RecX is a bacterial regulatory protein that modulates the recombinase RecA.

Target sequence: MNKQTEYQNIFDKVIKFATLRPRSIKEIERYFNRKKTVKGVQKQLFNKLKSLGLVDDKEFARWWVDQRLTFRPKGERLLRNELRIKGISEDIISTVFEEKNVINEQKKIATNIMSKKVNQYNNLPMNKARKRAYSLLLRRGFDWDIAREVIDEFLDKK

Starting binder, a 117-residue nanobody (VHH): EVQLVESGGGLVQPGGSLRLSCVGSGRGNSSSTLGWYRQAPGQEPEFLARIFDPGMTRYADSVKGRFTISRDLAKSTVYLQMDYLKPEDTAVYYCNAISGPKGTIAWGQGTQVTVSS

Here is the predicted structure of the unmutated complex.
Amino acid sequence: MNKQTEYQNIFDKVIKFATLRPRSIKEIERYFNRKKTVKGVQKQLFNKLKSLGLVDDKEFARWWVDQRLTFRPKGERLLRNELRIKGISEDIISTVFEEKNVINEQKKIATNIMSKKVNQYNNLPMNKARKRAYSLLLRRGFDWDIAREVIDEFLDKK
Amino acid sequence: EVQLVESGGGLVQPGGSLRLSCVGSGRGNSSSTLGWYRQAPGQEPEFLARIFDPGMTRYADSVKGRFTISRDLAKSTVYLQMDYLKPEDTAVYYCNAISGPKGTIAWGQGTQVTVSS
Repeated sequence: MNKQTEYQNIFDKVIKFATLRPRSIKEIERYFNRKKTVKGVQKQLFNKLKSLGLVDDKEFARWWVDQRLTFRPKGERLLRNELRIKGISEDIISTVFEEKNVINEQKKIATNIMSKKVNQYNNLPMNKARKRAYSLLLRRGFDWDIAREVIDEFLDKK
Repeated sequence: EVQLVESGGGLVQPGGSLRLSCVGSGRGNSSSTLGWYRQAPGQEPEFLARIFDPGMTRYADSVKGRFTISRDLAKSTVYLQMDYLKPEDTAVYYCNAISGPKGTIAWGQGTQVTVSS
């Protein structure tokens, strides 16, 4: 099978992959690896995807942050780690976090999570309620200082 | 199966503005992502902007801040608003659609934009 036939076979599939949702550069590279695409064909297809505007790590990160803040709220540390796993550079992560006010929204997001869990804490002693609340917020990726501040305000006010 | 018609090109003075339209029709039009490109004589086509479903946009660095892509789904139309035009923006402007499970690419015939005094 020559390069032209491999190019066309993979082209149709990778276009579909790239148009279903935004993709990071690392996601496209992983896709080519799963398809065992020859390096020369990978380079041609990647250049084609970039020329069509289908691959951009900054736009991927913007989309990812919007999705997570809207549908799966989580703390800044976990969100940053997810973007690193997707191959997004720290420079891009920092730029997008500033654009989206991720740090300034942390207290609001944590407070909203706590408000949805309030019934689970109503019958617990204060020390147990605080321990469970800390565990929840830390697992969701919030910094200690944010978690403490939210829990103090939420549980101390009753 | 997607058919595209560009319009809105013309002659404009430096610093002026134009709004290009790309009207799409045919099967697969509603599931496509649409992009704008331009080609100056003797050059390869240059990517300018693309709009995705559900409406995410991307721009080439060369036009970011001056060009804006938008979509009117009711009219099946994608627009390219071009501001602060320069002589180097002179080119034939094309739209394309990438649609369907096979990633079929359709191109329009192009519209001429000329920026000169």

The site on RecX was mostly helical. It took in a stretch from Phe11 to Leu20, the loop residues Arg21 and Pro22, and a second stretch from Lys48 to Trp63, interrupted by a loop at Gly53 and Leu54. Numbering is sequential along each chain and follows no antibody scheme.

All structures and binding effects here were computed and would need confirming by experiment. Each variant was built on, and compared with, the best design up to that point, called the reference.

## Variant 1: binder Phe52 and Lys102

This variant had histidine in place of Phe52 in CDR2 and arginine in place of Lys102 in CDR3. The starting nanobody could not be placed reliably on RecX, so neither original residue had known contacts. Introduced into that design, the pair produced a predicted loss in binding. The variant's position was also uncertain, leaving no structural explanation.

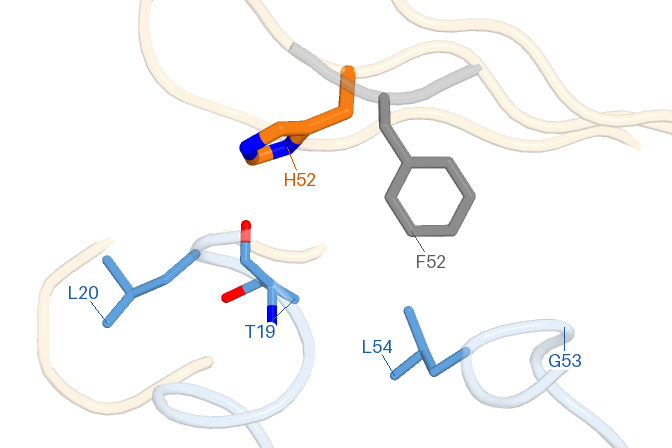
Histidine (orange) in place of binder Phe52 (gray), with target Thr19, Leu20, Gly53 and Leu54 in blue. Only one of the repeated predictions is pictured each time, with dashes for its possible hydrogen bonds; only those that persist from model to model count as bonds in the text.

## Variant 2: binder Met56

Alanine went in place of Met56, a CDR2 residue whose contacts were likewise unknown. With this substitution, the binder was expected to bind more tightly. The model now settled on a binding mode, with Ala56 against target Pro22 and Trp63. A methyl group probably fitted beside these rings more easily than a long methionine side chain. This variant became the reference.

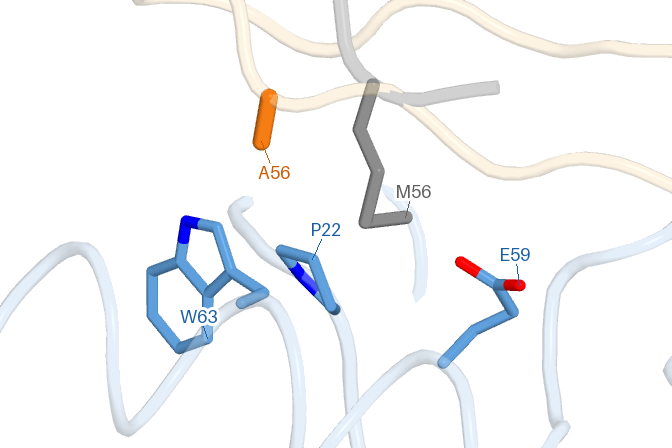
Alanine in place of binder Met56, with target Pro22, Glu59 and Trp63.

## Variant 3: binder Asn96

Methionine was put in place of Asn96 in CDR3, which grazed target Leu52. The substitution was expected to weaken the complex and was dropped. The binder no longer had a well-defined position. A hydrophobic side chain near a leucine can look attractive, but the small polar asparagine may have mattered to the shape of CDR3.

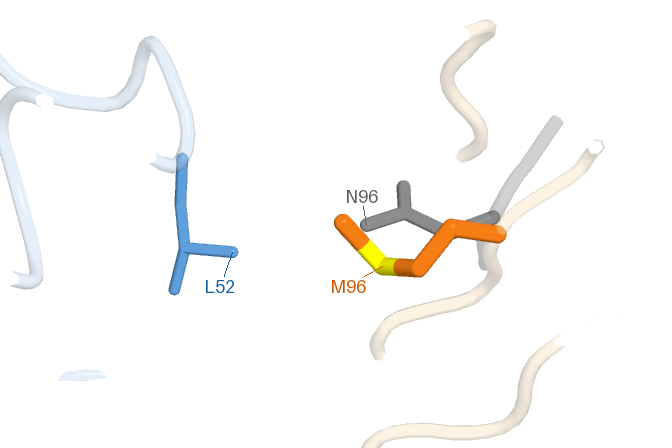
Methionine in place of binder Asn96, with target Leu52.

## Variant 4: binder Thr33 and Arg58

Tyrosine in place of Thr33 came with lysine in place of Arg58. Thr33, in CDR1, rested on target Thr19. Arg58, in CDR2, hydrogen-bonded to the backbone of target Gly53 and Leu54, and lay against those residues, Val55, Asp56 and Glu59.

Predicted binding deteriorated versus the reference, and no dependable arrangement emerged. Lysine keeps arginine's charge but lacks its flat array of hydrogen-bond donors, while tyrosine may have crowded target Thr19. Either could have been responsible.

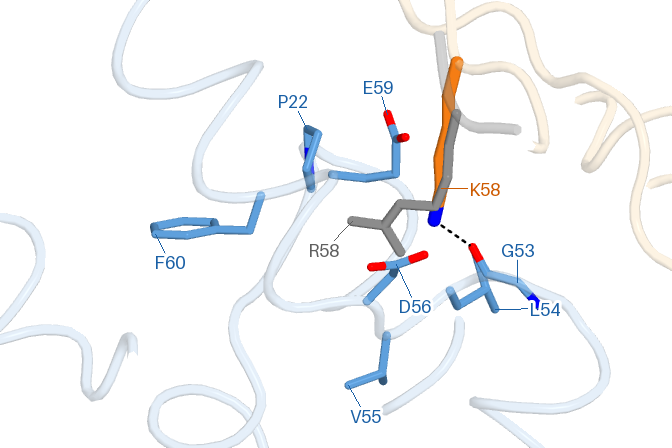
Lysine in place of binder Arg58, with target residues including Gly53, Leu54, Asp56 and Glu59.

## Variant 5: binder Lys102

Asparagine went in place of Lys102, which leaned on target Asp12. Introduced into the reference, it produced no net change in predicted binding and was not kept. Asn102 only brushed the aspartate, suggesting that the lysine's contact had been worth little despite the opposite charges.

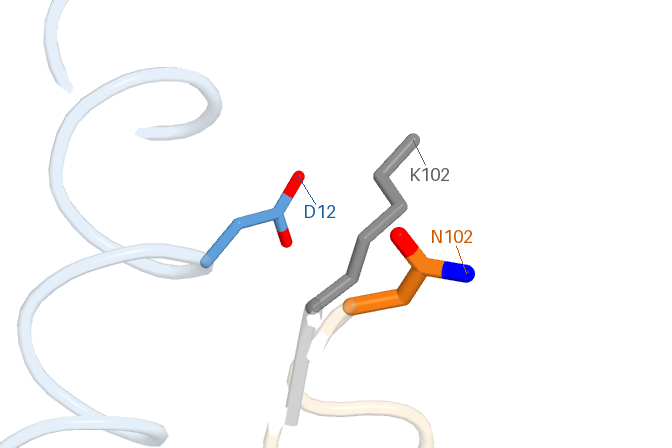
Asparagine in place of binder Lys102, with target Asp12.

## Variant 6: binder Thr57, Arg58 and Ile98

This variant carried leucine in place of both Thr57 and Arg58, and glutamine in place of Ile98. Thr57 skimmed target Glu59, Arg58 bonded to the target's Gly53–Leu54 loop, and Ile98 in CDR3 sat against target Thr19 and Leu52.

With these substitutions, the binder was expected to bind far less tightly, and it could not be positioned with confidence. Plausibly the chemistry was mismatched in both directions, with a hydrocarbon where hydrogen bonds had been and an amide on a largely nonpolar patch.

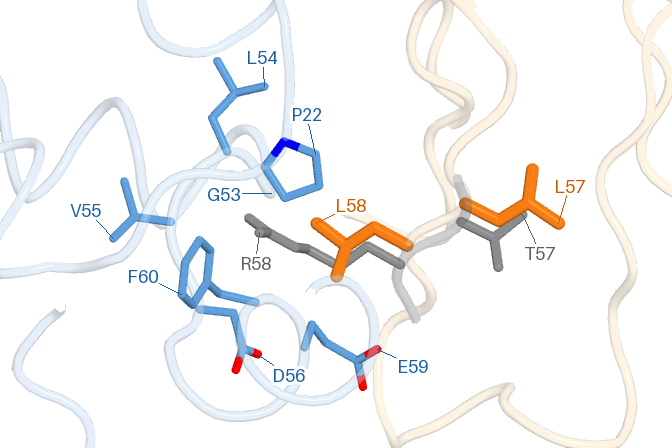
Leucine in place of binder Arg58 and Thr57, with target residues including Gly53, Leu54 and Glu59.

## Variant 7: binder Tyr59

Phenylalanine in place of Tyr59 removed a hydroxyl from a CDR2 residue in marginal contact with target Glu59. This was expected to leave the complex about as stable as before, and the tyrosine stayed. Phe59 made no consistent contact with RecX, so the hydroxyl appeared to contribute little.

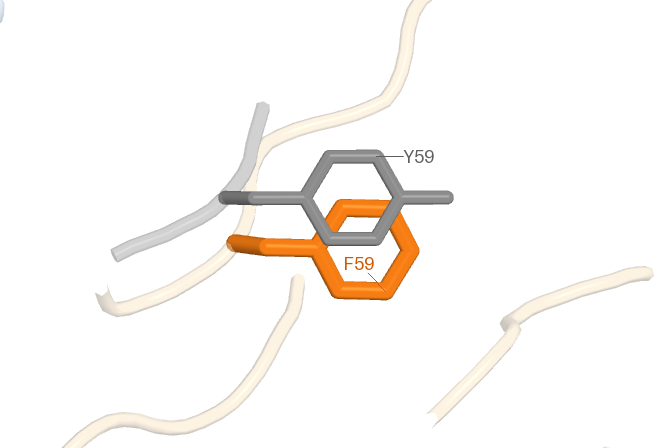
Phenylalanine in place of binder Tyr59, with no target residue near enough to be drawn.

## Variant 8: binder Phe52 and Arg58

Glutamate in place of Phe52 was paired with methionine in place of Arg58. The phenylalanine nestled among target Thr19, Arg21, Pro22 and Leu54, and the arginine bonded to the backbone of target Gly53 and Leu54.

Modelled binding deteriorated sharply versus the reference, with no clear binding mode. Although target Arg21 offered a positive charge, a carboxylate was probably a poor substitute for a ring beside proline and leucine. Methionine also could not supply the arginine's hydrogen bonds.

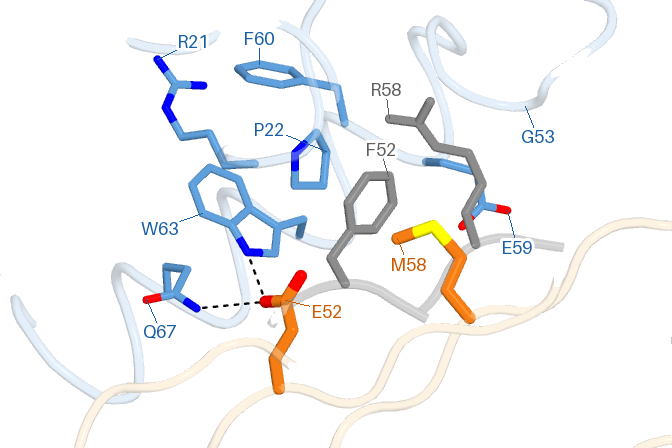
Methionine in place of binder Arg58 and glutamate in place of Phe52, with target residues including Arg21, Pro22, Gly53 and Glu59.

## Variant 9: binder Gly103

Serine went in place of Gly103, a CDR3 residue just within reach of target Asp12 and Ile15. In the reference background, it produced no net change in computed binding and was not retained. Ser103 pressed against both residues and hydrogen-bonded to the Asp12 backbone, but binder Lys102 lost its packing on that aspartate. The gain and loss may have cancelled, or both may have been minor.

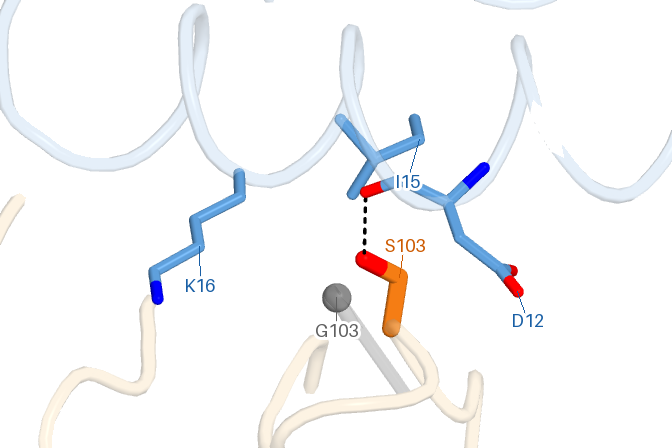
Serine in place of binder Gly103, with target Asp12, Ile15 and Lys16.

## Variant 10: binder Arg50 and Arg58

Serine in place of Arg50 accompanied tyrosine in place of Arg58. Both CDR2 arginines hydrogen-bonded to the target's backbone, Arg50 at Leu52 and Arg58 at Gly53 and Leu54.

With this pair, the binder was expected to bind much less tightly, and its placement became uncertain. Backbone carbonyls at a helix end are often free to accept hydrogen bonds. Serine may have been too short to reach them, and tyrosine too bulky to fit.

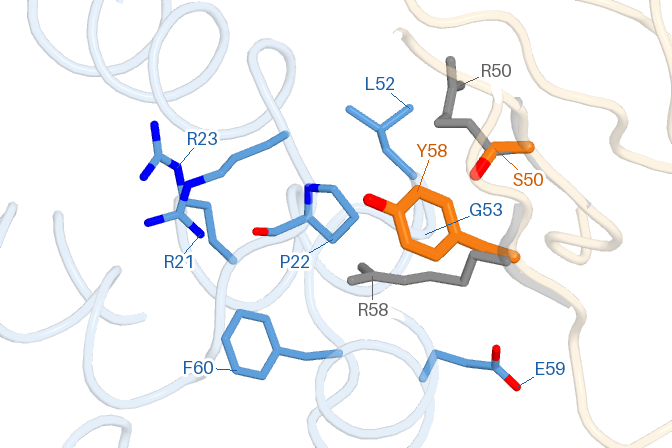
Tyrosine in place of binder Arg58 and serine in place of Arg50, overlaid on the reference's pose, with target residues including Leu52, Gly53 and Glu59.

## Variant 11: binder Arg50, Arg58 and Asn96

Methionine went in place of both Arg50 and Arg58, the donors to the backbone of target Leu52 through Leu54. Tryptophan went in place of Asn96, which lightly touched target Leu52.

The combination was expected to weaken the complex greatly, and it gave no trustworthy structure. Methionine retains much of arginine's reach without its polar end, so length alone seemed insufficient, although the large tryptophan could also have done the damage.

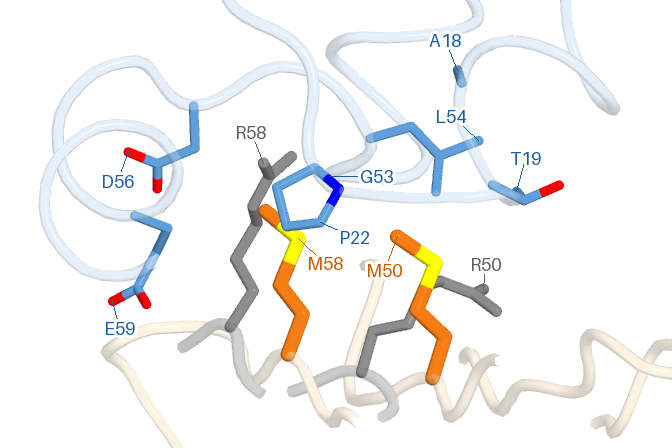
Methionine in place of binder Arg58 and Arg50, with target residues including Thr19, Gly53, Leu54 and Glu59.

## Variant 12: binder Arg50 and Ile98

This variant had glutamine in place of Arg50, which bonded to the backbone of target Leu52, and proline in place of Ile98, which contacted target Thr19 and Leu52. Predicted binding fell below that of the reference, and the binder's orientation was unresolved. Glutamine is shorter than arginine and uncharged, and proline could have bent CDR3, but their effects were not separable.

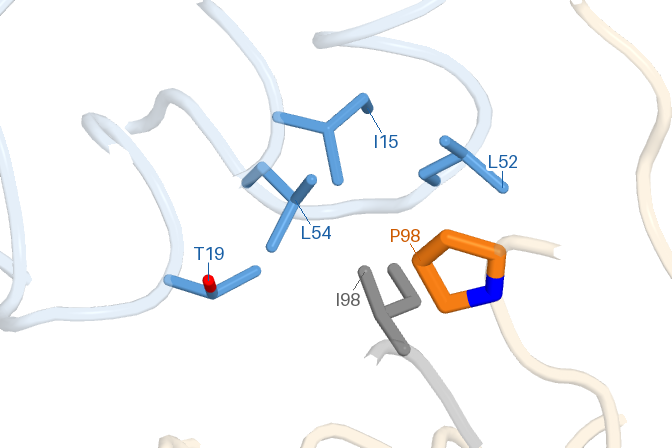
Proline in place of binder Ile98, with target Ile15, Thr19, Leu52 and Leu54.

## Variant 13: binder Arg58 and Ile98

Serine in place of Arg58 came with valine in place of Ile98. The arginine stretched along the target from Gly53 to Glu59, and the isoleucine met target Thr19 and Leu52. Introduced into the reference, the pair produced no net change in predicted binding and was not carried forward.

Ser58 touched only target Glu59, and Val98 lay against target Ile15 and Thr19. Binder Arg50 took over from Phe52 in packing against target Leu54. Arg58 thus appeared replaceable, at least by a small polar residue with position 98 still hydrophobic.

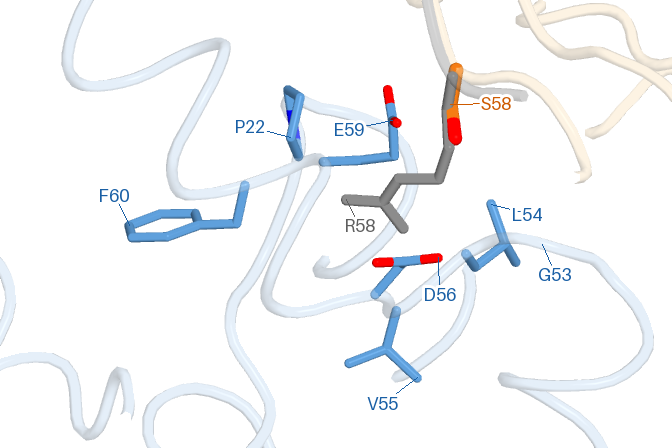
Serine in place of binder Arg58, with target residues including Gly53, Leu54 and Glu59.

## Variant 14: binder Lys102

Histidine was put in place of Lys102, the neighbor of target Asp12. With it, the binder was expected to bind about as tightly, so the reference stood. His102 kept the contact. Since histidine is mostly neutral, this again suggested that a positive charge here brought no net benefit.

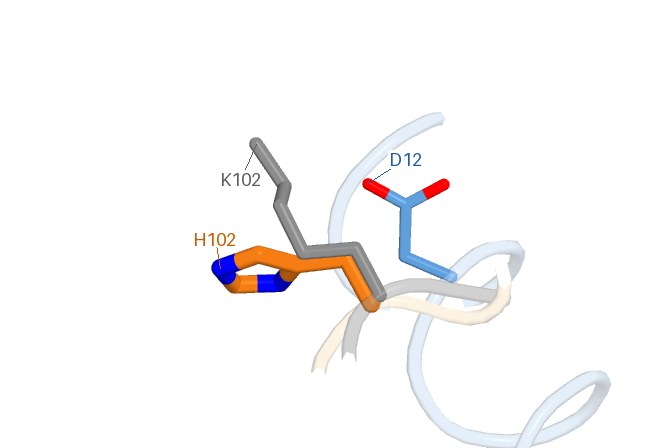
Histidine in place of binder Lys102, with target Asp12.

## Variant 15: binder Arg58 and Lys102

Asparagine went in place of Arg58, with its bonds to the target's Gly53–Leu54 loop, and aspartate in place of Lys102, beside target Asp12. Together they were expected to strengthen the complex greatly, and this variant became the reference.

Asn58 hydrogen-bonded to the backbone of target Gly53 and rested on Glu59, while Asp102 only grazed target Asp12 and Ile15. Elsewhere, binder Tyr37 gained a hydrogen bond to the backbone of target Ser51, and binder Arg50 and Ile98 gained packing against target Leu54 and Ile15, respectively. Shorter side chains may have let the whole face seat better. Neither substitution was tested alone, and the contacts of Asp102 suggested no benefit of its own.

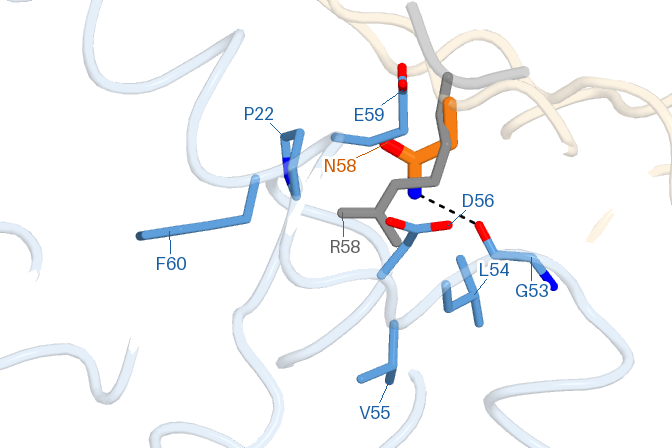
Asparagine in place of binder Arg58, with target residues including Gly53, Leu54 and Glu59.

## Variant 16: binder Asp53, Ala56 and Gly103

The substitutions were asparagine in place of Asp53, tyrosine in place of Ala56 and alanine in place of Gly103. Ala56 sat on target Pro22 and Trp63. Asp53 had a glancing contact with target Leu20, as did Gly103 with target Phe11 and Ile15.

Computed binding deteriorated steeply versus the reference. Tyr56 kept the alanine's partners, Asn53 had no lasting contact, and Ala103 met target Phe11, Asp12 and Ile15. Binder Asp61 gained salt bridges to target Lys58 and Arg62. However, binder Tyr37 lost its bond to target Ser51, and binder Phe47 and Phe52 lost their packing on target Leu52 and Leu54, respectively. The tyrosine may have tilted the binder off these leucines, consistent with the earlier advantage of alanine over methionine, though it was not isolated.

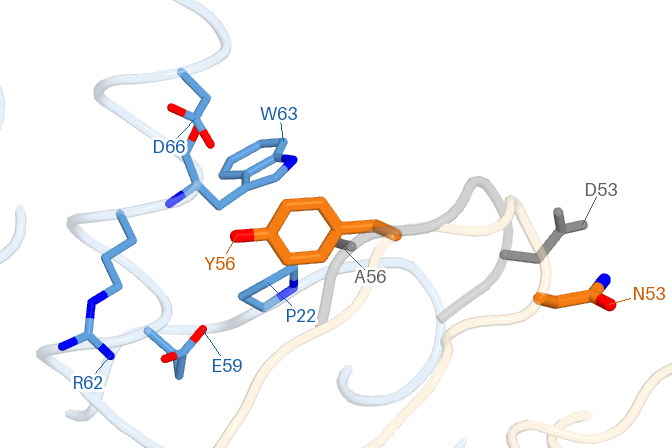
Tyrosine in place of binder Ala56 and asparagine in place of Asp53, with target residues including Pro22, Arg62 and Trp63.

## Variant 17: binder Phe52, Gly100 and Asp102

Tryptophan went in place of both Phe52 and Asp102, and leucine in place of Gly100. Phe52 contacted target Thr19, Arg21, Pro22 and Leu54. Gly100 skirted target Ile15, Lys16 and Thr19, and Asp102 skirted target Asp12 and Ile15.

Added to the reference, they produced a predicted loss in binding. Trp52 kept the ring's contacts and bonded to the backbone of target Ala18, Leu100 covered target Lys16, Thr19 and Leu20, and Trp102 scarcely reached target Lys16. Meanwhile, binder Ile98 and Ile105 came off target Leu52, with Ile98 meeting target Leu54 instead. The added bulk perhaps cost more at Leu52 than it gained elsewhere.

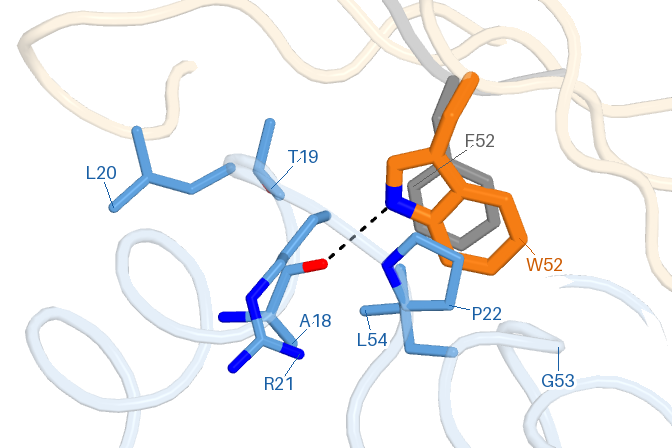
Tryptophan in place of binder Phe52, with target residues including Ala18, Thr19, Arg21, Pro22 and Leu54.

## Variant 18: binder Leu34, Pro54 and Asn58

This variant had asparagine in place of both Leu34 in CDR1 and Pro54 in CDR2, and threonine in place of Asn58. Neither Leu34 nor Pro54 consistently touched RecX, while Asn58 bonded to target Gly53 and rested on Glu59.

With these substitutions, the binder was expected to bind more tightly, and all were kept. Asn54 lay against target Leu20 and Arg21 and formed a backbone-to-backbone hydrogen bond with Leu20. Binder Asp53 formed a similar bond with target Thr19, and both it and Phe52 gained packing on target Leu20. Asn34 stayed clear of the target. Thr58 retained the contact with target Glu59 but not the bond to Gly53, and binder Tyr37 lost its bond to target Ser51. Proline lacks a backbone NH, so its removal plausibly let CDR2 pair with the target's main chain, although the other substitutions may have contributed.

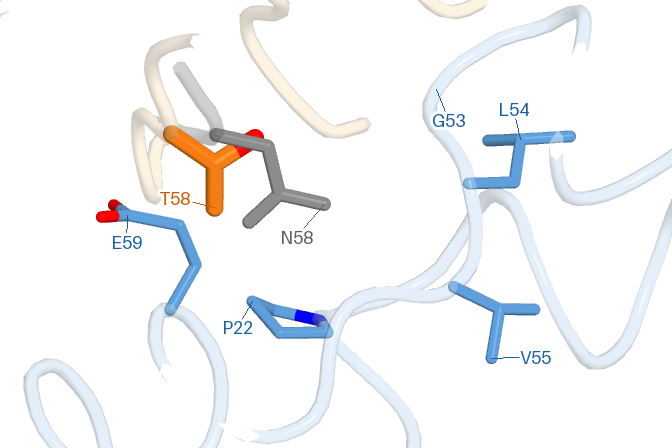
Threonine in place of binder Asn58, with target Pro22, Gly53, Leu54, Val55 and Glu59.

## The resulting design

Variant 18 was the best design overall: EVQLVESGGGLVQPGGSLRLSCVGSGRGNSSSTNGWYRQAPGQEPEFLARIFDNGATTYADSVKGRFTISRDLAKSTVYLQMDYLKPEDTAVYYCNAISGPDGTIAWGQGTQVTVSS

It carried asparagine in place of Leu34 and Pro54, alanine in place of Met56, threonine in place of Arg58 and aspartate in place of Lys102. Its interface was modelled with confidence, and its predicted binding was far better than that of the starting nanobody.

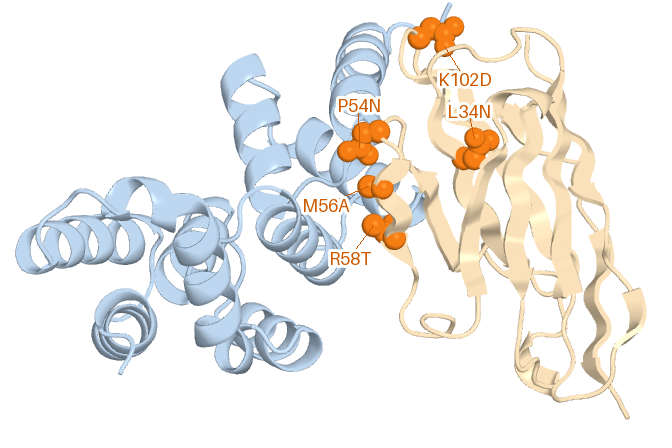
The whole final complex, with RecX in pale blue, the binder in pale orange and side chains that differ from the start as orange spheres.

## What the predictions favored

The predictions favored a binder that enclosed target Leu52 and Leu54 and hydrogen-bonded to the nearby backbone. Binder Tyr37, Phe47, Ile98 and Ile105 surrounded target Leu52, with binder Tyr37 and Arg50 bonding to its main chain. Binder Phe52 spanned from target Leu54 to the Thr19–Pro22 segment, and binder Thr33 rested on target Thr19. The framework added salt bridges, from Asp61 to target Arg62 and from Lys64 to target Glu59, though each also lay near a like charge.

On the binder, the preferred choices were a very small side chain at 56, a short polar one at 58, a branched hydrophobic one at 98, and a backbone at 53 and 54 able to pair with the target's. Position 102 did not need a positive charge, and modest substitutions at 59 and 103 made little difference.

The predictions argued against methionine at binder position 56 or 96. With less certainty, because the substitutions came in groups, they also disfavored replacing Arg50 or Phe52, tyrosine at 33 or 56, hydrophobic or aromatic residues at 58, glutamine or proline at 98, and added bulk that bought new contacts at the expense of packing around target Leu52.